# Editing a nanobody against a Parabacteroides DUF6429 protein

The starting design was a 112-residue nanobody that used both its CDR loops and its framework to sit against a DUF6429 domain-containing protein from an unclassified Parabacteroides.

Target sequence, possibly one domain of the protein: MKTIDEVKRDLTLILLYLNSWEEQAHVPYRRSWKGYDFDDIDKLIEQEFISGKHTSKSISFYEEGIAKAKELAKEYGIEV

Starting nanobody: EVQLVESGGGLVQAGGSLRLSCVASGITISSNRMAWYRQPPGNERDWVATIYKDKEFYADSVKGRFTVSRDNAKNTLYLQMNSLEPEDTATYYCWDHNSAIWGQGTLVTVSS

The predicted pose of the binder on its target:
Amino acid sequence: MKTIDEVKRDLTLILLYLNSWEEQAHVPYRRSWKGYDFDDIDKLIEQEFISGKHTSKSISFYEEGIAKAKELAKEYGIEV
Amino acid sequence: EVQLVESGGGLVQAGGSLRLSCVASGITISSNRMAWYRQPPGNERDWVATIYKDKEFYADSVKGRFTVSRDNAKNTLYLQMNSLEPEDTATYYCWDHNSAIWGQGTLVTVSS
Repeated sequence: MKTIDEVKRDLTLILLYLNSWEEQAHVPYRRSWKGYDFDDIDKLIEQEFISGKHTSKSISFYEEGIAKAKELAKEYGIEV
Repeated sequence: EVQLVESGGGLVQAGGSLRLSCVASGITISSNRMAWYRQPPGNERDWVATIYKDKEFYADSVKGRFTVSRDNAKNTLYLQMNSLEPEDTATYYCWDHNSAIWGQGTLVTVSS
């Protein structure tokens, strides 16, 4: 059973992915704007799913972060 | 000049194995986030595996069959591919996230 904090972090990663864009074709950089709880963003960075400095308005996805976001979306009944 | 050069591709029967190599020059990759991608004929590049420090990540389609590794003394990234299937046919590319550089690719063809 996931805690509420774990669920909120899952949903944050899902939302980051759903609102993300590709920087260029054939370059595996996918970015997304911040706008979520800083503690959740910091934890996702610590987990190495995304990268981003505190001073940046956006984050970049790592491929494993994209894969995790898709896995979580499926777990929550969201088609991606 | 910074280069990533893949090798080890070829024709292999279904169920077989290959080991791909990616030799880096002009950079040291020992602490970099390195990945393998593949591009099946007529399709987009798909992520295959990533290695970073002591962590390895795999796409679901290759889990349990492929292993990414590196040899820091040789500045080389490897992809060990076992139990190959025709669906694994693709040009395989090495990617260095730190420098944003692709290799030229090595073709793997898996025949049934």

The site had an acidic part, formed by the target's Glu48 in a loop and Glu63 and Glu64 in a helix. The nanobody met it with salt bridges from Arg33 and Lys55 and with the rings of Tyr37, Trp47, Tyr52 and Phe57. Alongside, a target loop carrying His26, Pro28 and Tyr29 lay against CDR3 and framework Trp102.

Numbering is sequential along each chain and follows no antibody scheme. All structures and binding effects here came from computation, and none was measured. Each trial edited the parent sequence, meaning the best design up to that point, and was compared with it.

## Trial 1: H97R

His97 in CDR3, whose backbone hydrogen-bonded to the target's Tyr29, became arginine. Computed binding went up, and the edit was carried forward. Arg97 kept that bond, packed against the target's Tyr29 and Tyr62, and hydrogen-bonded to the backbone of Phe61. Its length probably let it lie along the rings while delivering a donor to the main chain.

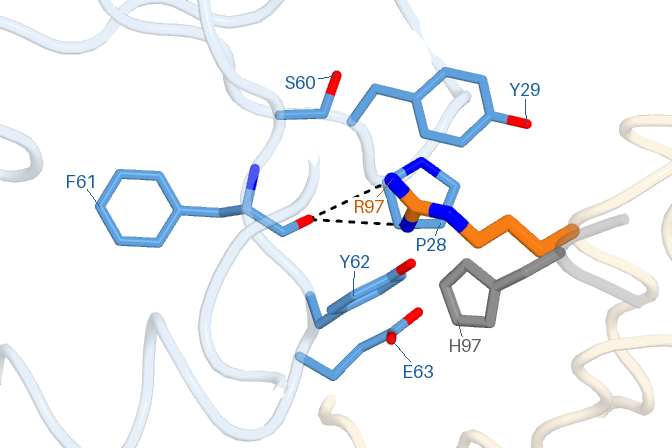
H97R near the target's Tyr29, Phe61 and Tyr62, with the old side chain gray, the new one orange and target residues blue. Only one of the repeated predictions is pictured each time, with dashes for its possible hydrogen bonds; a bond that most other predictions lack is treated as absent in the text.

## Trial 2: R33N and Y52F

Asparagine replaced Arg33 in CDR1, which formed salt bridges with the target's Glu48 and Glu64 and rested on Tyr62, while phenylalanine replaced Tyr52 in CDR2, which grazed Glu48. The pair came out far behind in the prediction and could not be placed reliably. The lost charge was a likely cause, although this trial alone could not separate the edits.

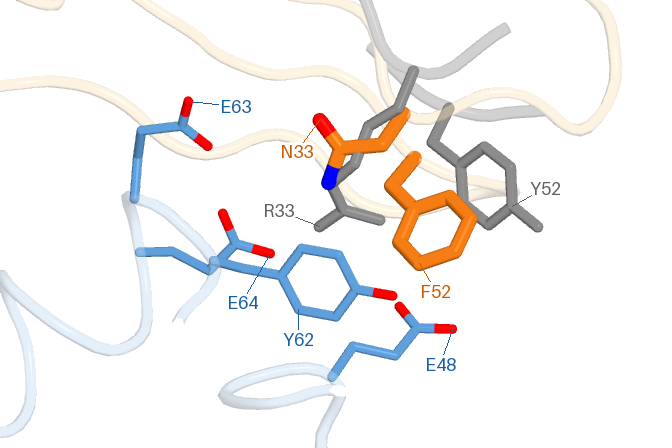
R33N and Y52F beside the target's Glu48, Tyr62, Glu63 and Glu64.

## Trial 3: R33L

The binder's Arg33 was next changed alone, putting leucine where it had met the target's glutamates and Tyr62. The predicted effect was strongly negative. No dependable binding arrangement emerged, presumably because a hydrocarbon side chain offers nothing to neighboring carboxylates.

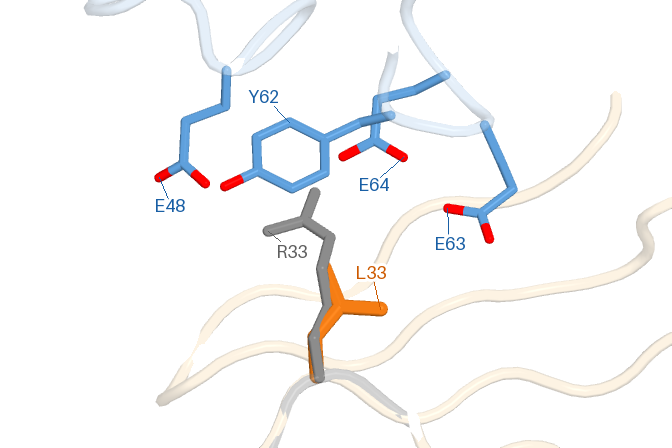
R33L laid onto the earlier design's pose, with target residues Glu48, Tyr62 and Glu64.

## Trial 4: R33K

Lysine took the place of Arg33, exchanging one cation for another opposite the target's Glu48 and Glu64. Computed binding went down sharply, and the docking became uncertain. Charge alone was apparently insufficient: arginine reaches farther, and its flat guanidinium can share hydrogen bonds between carboxylates.

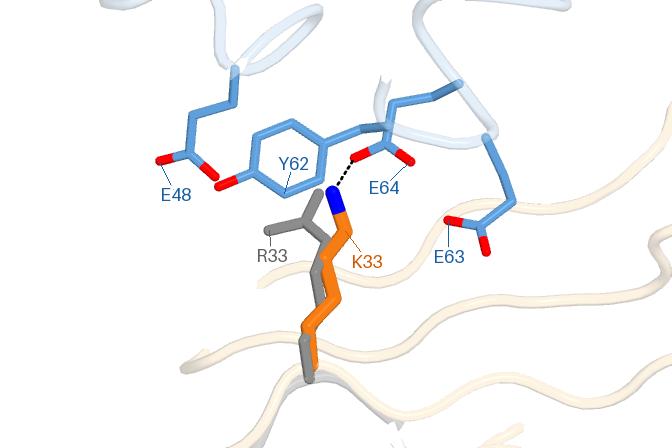
R33K with the target's Glu48, Tyr62, Glu63 and Glu64.

## Trial 5: F57D and R97F

Phe57 in CDR2, lying against the target's Glu64, became aspartate, and Arg97, engaged with the target's Tyr29, Phe61 and Tyr62, became phenylalanine. Together they were predicted to be highly deleterious. The complex was too uncertain to read. Aspartate may have repelled Glu64, and phenylalanine has no side-chain donor for Phe61, but neither effect was isolated.

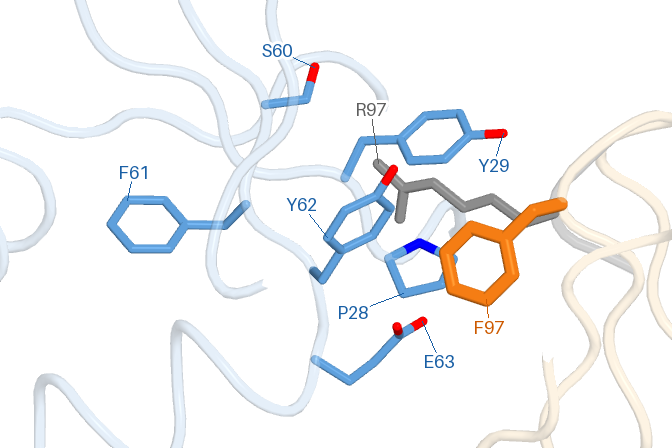
R97F superposed on the earlier design's pose, near the target's Tyr29, Phe61 and Tyr62.

## Trial 6: R33K and F57I

This trial combined lysine in place of the salt-bridging Arg33 with isoleucine in place of Phe57; both old residues touched the target's Glu64. The combination was computed to be very unfavorable and gave no trustworthy structure. R33K alone had done likewise, so little could be learned about isoleucine.

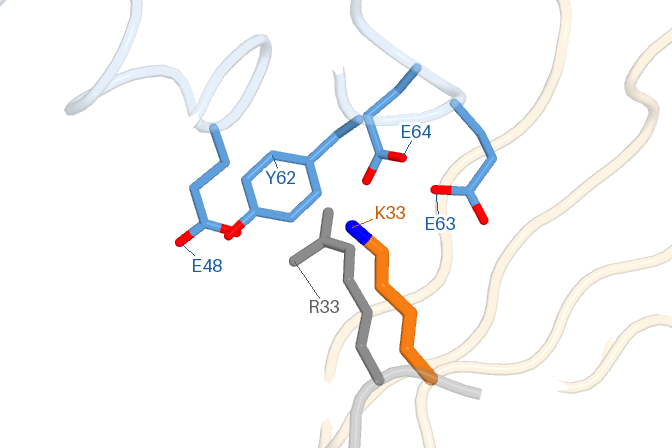
The R33K edit of this pair, facing target residues Glu48, Tyr62 and Glu64.

## Trial 7: R97L

Leucine was substituted for Arg97, which lay along the target's Tyr29 and Tyr62 and reached the Phe61 backbone. The variant fell far behind the parent sequence in the prediction. Its placement was unresolved, but the loss suggested that nonpolar packing could not replace arginine's reach and polar tip.

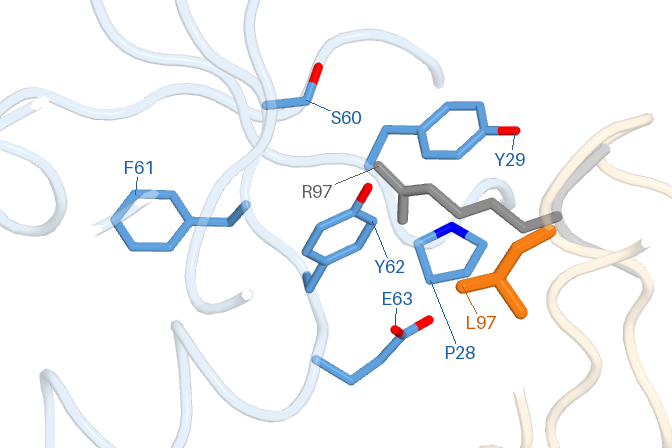
R97L overlaid on the earlier design's pose, with the target's Tyr29, Phe61 and Tyr62.

## Trial 8: Y52F

The binder's Tyr52, in marginal contact with the target's Glu48, lost its hydroxyl. This was predicted to be neutral, and the parent sequence kept tyrosine. Phe52 brushed Glu48 just as lightly. The hydroxyl therefore seemed dispensable, which pointed to R33N as the source of the loss in trial 2.

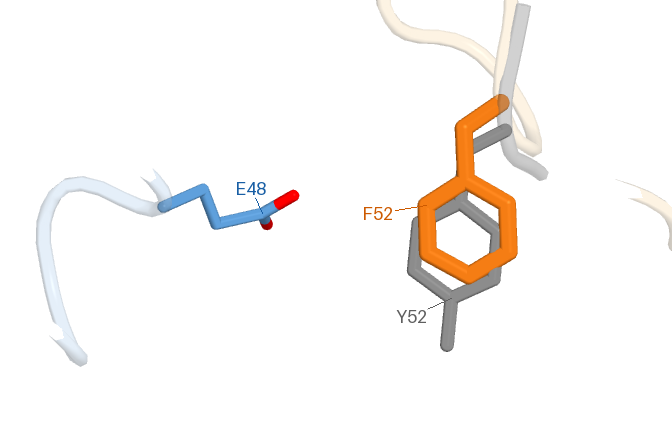
Y52F next to the target's Glu48.

## Trial 9: A35V and A100H

Ala35 in CDR1, which had no consistent target contact, became valine, and Ala100 in CDR3, which just reached the target's Tyr29, became histidine. Computed binding went up by a wide margin, and both edits entered the parent sequence.

Val35 packed against the target's Glu63, and His100 against Val27 and Tyr29. Elsewhere on the binder, Arg33 switched a salt bridge from Glu48 to Glu63, Thr50 gained a hydrogen bond to Glu63 as Tyr37 lost one, Trp47 reached Ala67, and Trp95 lost contact with Tyr29. The larger side chains plausibly filled space left by the alanines, although the credit could not be divided.

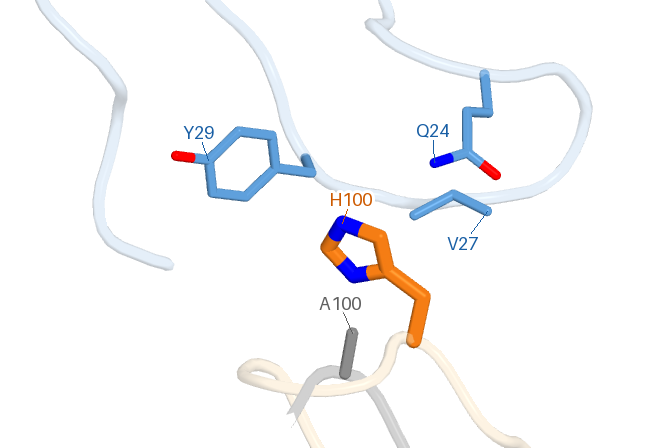
A100H beside the target's Gln24, Val27 and Tyr29.

## Trial 10: F57W

The binder's Phe57, resting on the target's Glu64, was enlarged to tryptophan. The predicted effect was negative. Trp57 still lay against Glu64, so the contacts did not explain the loss, though the bigger ring found no new partner.

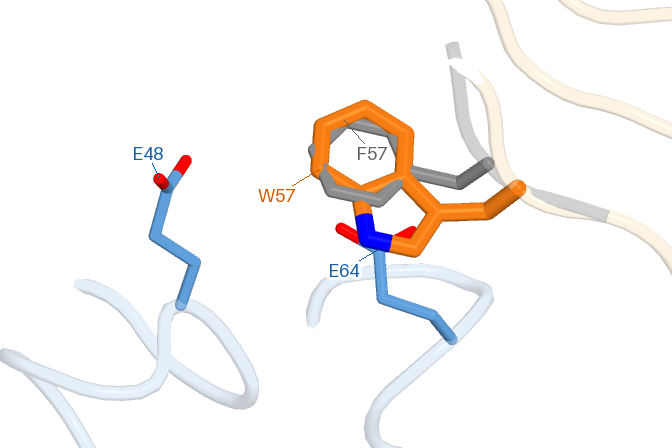
F57W with target residues Glu48 and Glu64.

## Trial 11: F57K

The same Phe57 ring against the target's Glu64 was exchanged for lysine. This edit came out ahead in the prediction and joined the parent sequence. Lys57 also packed against Glu64, with no salt bridge seen. A positive charge may simply have suited the acidic surroundings better than an aromatic ring.

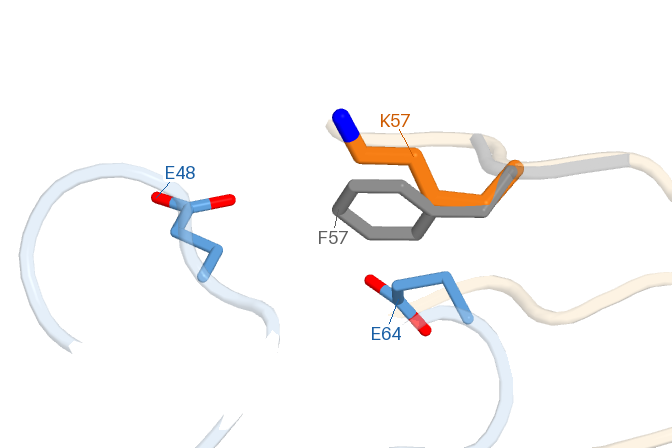
F57K with target residues Glu48 and Glu64.

## Trial 12: V35Y

Tyrosine replaced Val35, which sat against the target's Glu63. Computed binding dropped steeply, leaving no well-defined complex. A space that accommodated valine was probably too small for a phenol ring.

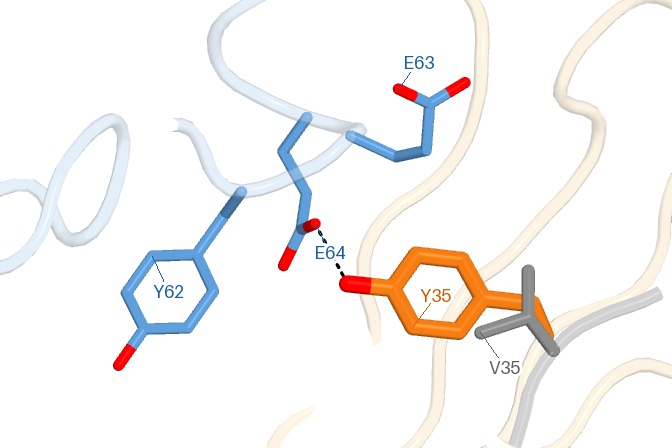
V35Y near the target's Tyr62, Glu63 and Glu64.

## Trial 13: R33Y

Arg33, now paired with the target's Glu63 and Glu64 and still against Tyr62, became tyrosine. The edit was computed to be strongly unfavorable. Tyr33 retained the Tyr62 packing but had no salt bridges, while the binder's Thr50 lost its bond to Glu63 and Trp95 its contact with Val27. Packing thus appeared to be the lesser part of arginine's role.

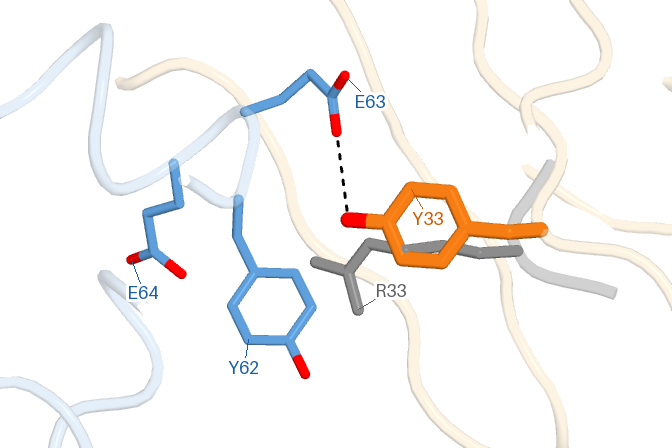
R33Y facing the target's Tyr62, Glu63 and Glu64.

## Trial 14: R97N

Asparagine replaced Arg97, which by now had a salt bridge to the target's Glu63 besides its contacts with Tyr29, Phe61 and Tyr62. The predicted effect was large and negative. Asn97 made no persistent contact. Glu63 also lost its interactions with the binder's Arg33, Val35 and Thr50, while regaining the hydrogen bond from Tyr37. Arg97 may therefore have helped hold that glutamate among its other partners.

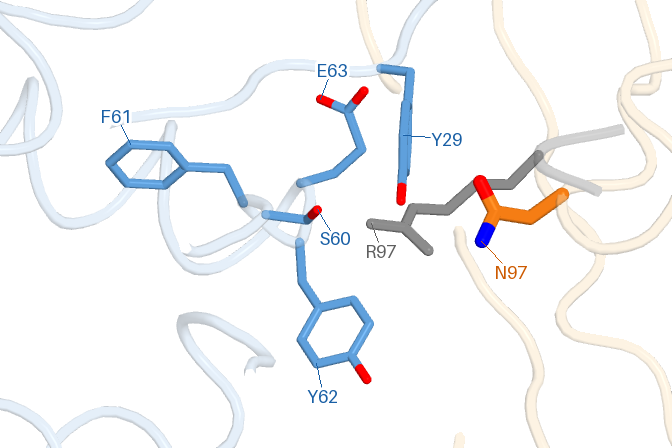
R97N with target residues Tyr29, Phe61, Tyr62 and Glu63.

## Trial 15: R33K

Lysine was tried again for Arg33, this time with the arginine bridging the target's Glu63 and Glu64. Once more it came out far behind in the prediction, without a reliable placement. The intervening edits had apparently not relaxed the need for a guanidinium.

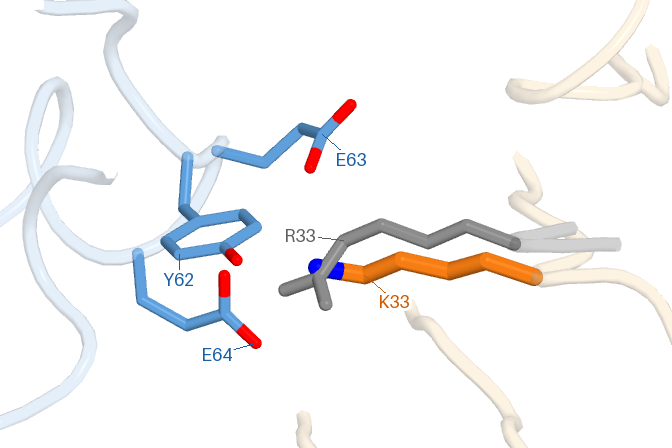
R33K beside the target's Tyr62, Glu63 and Glu64.

## Trial 16: H100L

His100 in CDR3, packed against the target's Val27 and Tyr29, became leucine. The change was predicted to be severely deleterious. Leu100 touched Val27 but no longer Tyr29, suggesting that a flat ring fitted against the tyrosine better than a branched aliphatic group.

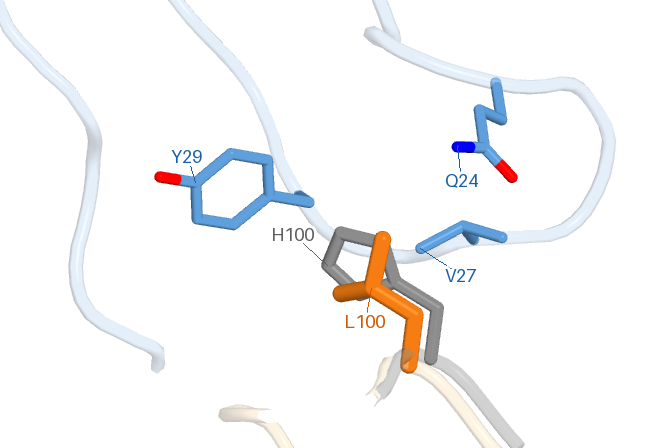
H100L near the target's Gln24, Val27 and Tyr29.

## Trial 17: T50Y and R97K

Thr50 in CDR2, hydrogen-bonded to the target's Glu63, became tyrosine, and Arg97, which linked that glutamate with Tyr29, Phe61 and Tyr62, became lysine. Computed binding went far down, and the model could not settle on an interface. Crowding by tyrosine or loss of the guanidinium could have been responsible; neither edit was tested alone.

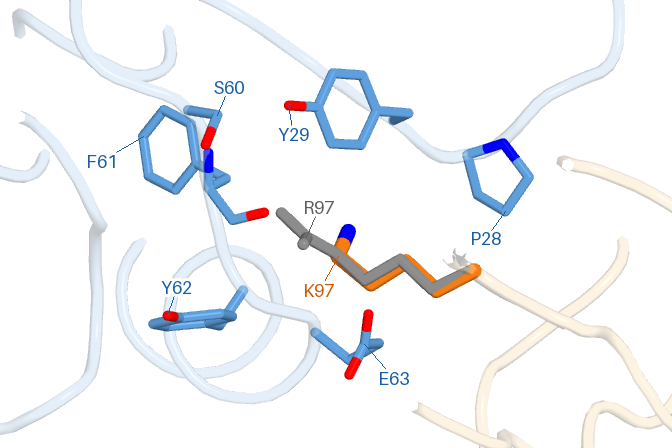
R97K placed on the earlier design's pose, with the target's Tyr29, Phe61, Tyr62 and Glu63.

## Trial 18: H100R

Arginine took over from His100, the ring lying against the target's Val27 and Tyr29. This was computed to be highly unfavorable. Yet Arg100 kept both contacts and added a salt bridge to the target's Glu23, so the contacts did not account for the result. One possibility was the cost of ordering a long, flexible side chain.

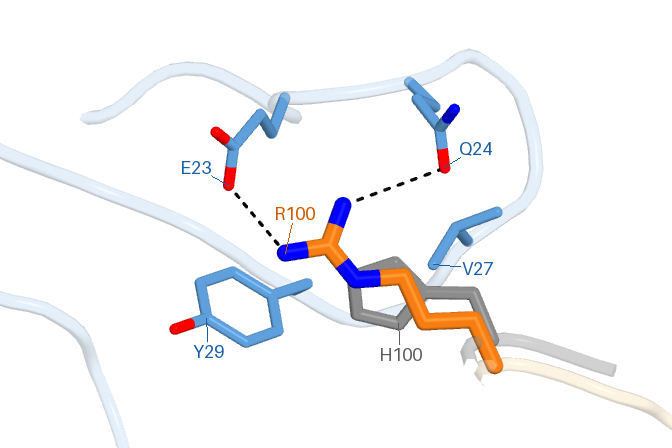
H100R with target residues Glu23, Val27 and Tyr29.

## The final design: A35V, F57K, H97R and A100H

The best design was the parent sequence established in trial 11. It came out far ahead of the start in the prediction, with a confidently modelled interface.

Final nanobody: EVQLVESGGGLVQAGGSLRLSCVASGITISSNRMVWYRQPPGNERDWVATIYKDKEKYADSVKGRFTVSRDNAKNTLYLQMNSLEPEDTATYYCWDRNSHIWGQGTLVTVSS

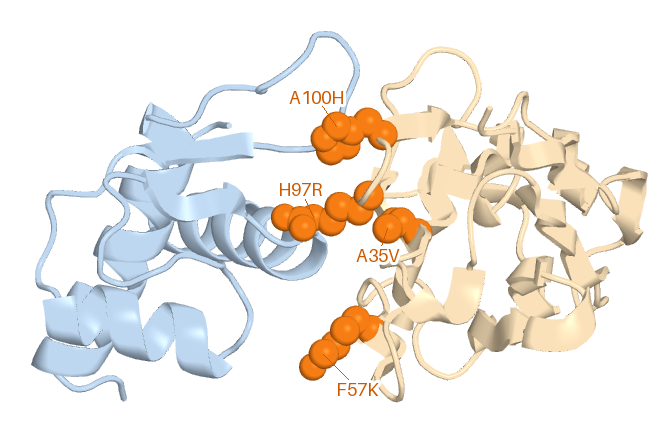
The whole final complex, with the target pale blue, the binder pale orange and the side chains that differ from the start as orange spheres.

## What this target wants from a binder

The predictions favored arginines at binder positions 33 and 97, both engaging the target's Tyr62 and Glu63. Arg33 also reached Glu64, and Arg97 reached Tyr29 and the Phe61 backbone. Every variant that removed either arginine fell far behind, even with lysine at 33. Compact Val35 and Thr50 completed the setting for Glu63. Near Glu64, position 57 did better as lysine than as phenylalanine or tryptophan, while the binder's Lys55 paired with Glu48 and the Tyr52 hydroxyl made little difference.

Against the target loop from His26 to Tyr29, the favored design presented rings. His100, which arrived together with Val35, was much preferred to leucine or arginine. The binder's Tyr37, Trp95 and Trp102 also lined this loop, and Trp47 lay on the helix, though none of these was varied.

The predictions argued against replacing either arginine, putting a bulky ring at 35 or perhaps 50, and assuming that any added salt bridge to this acidic surface will help.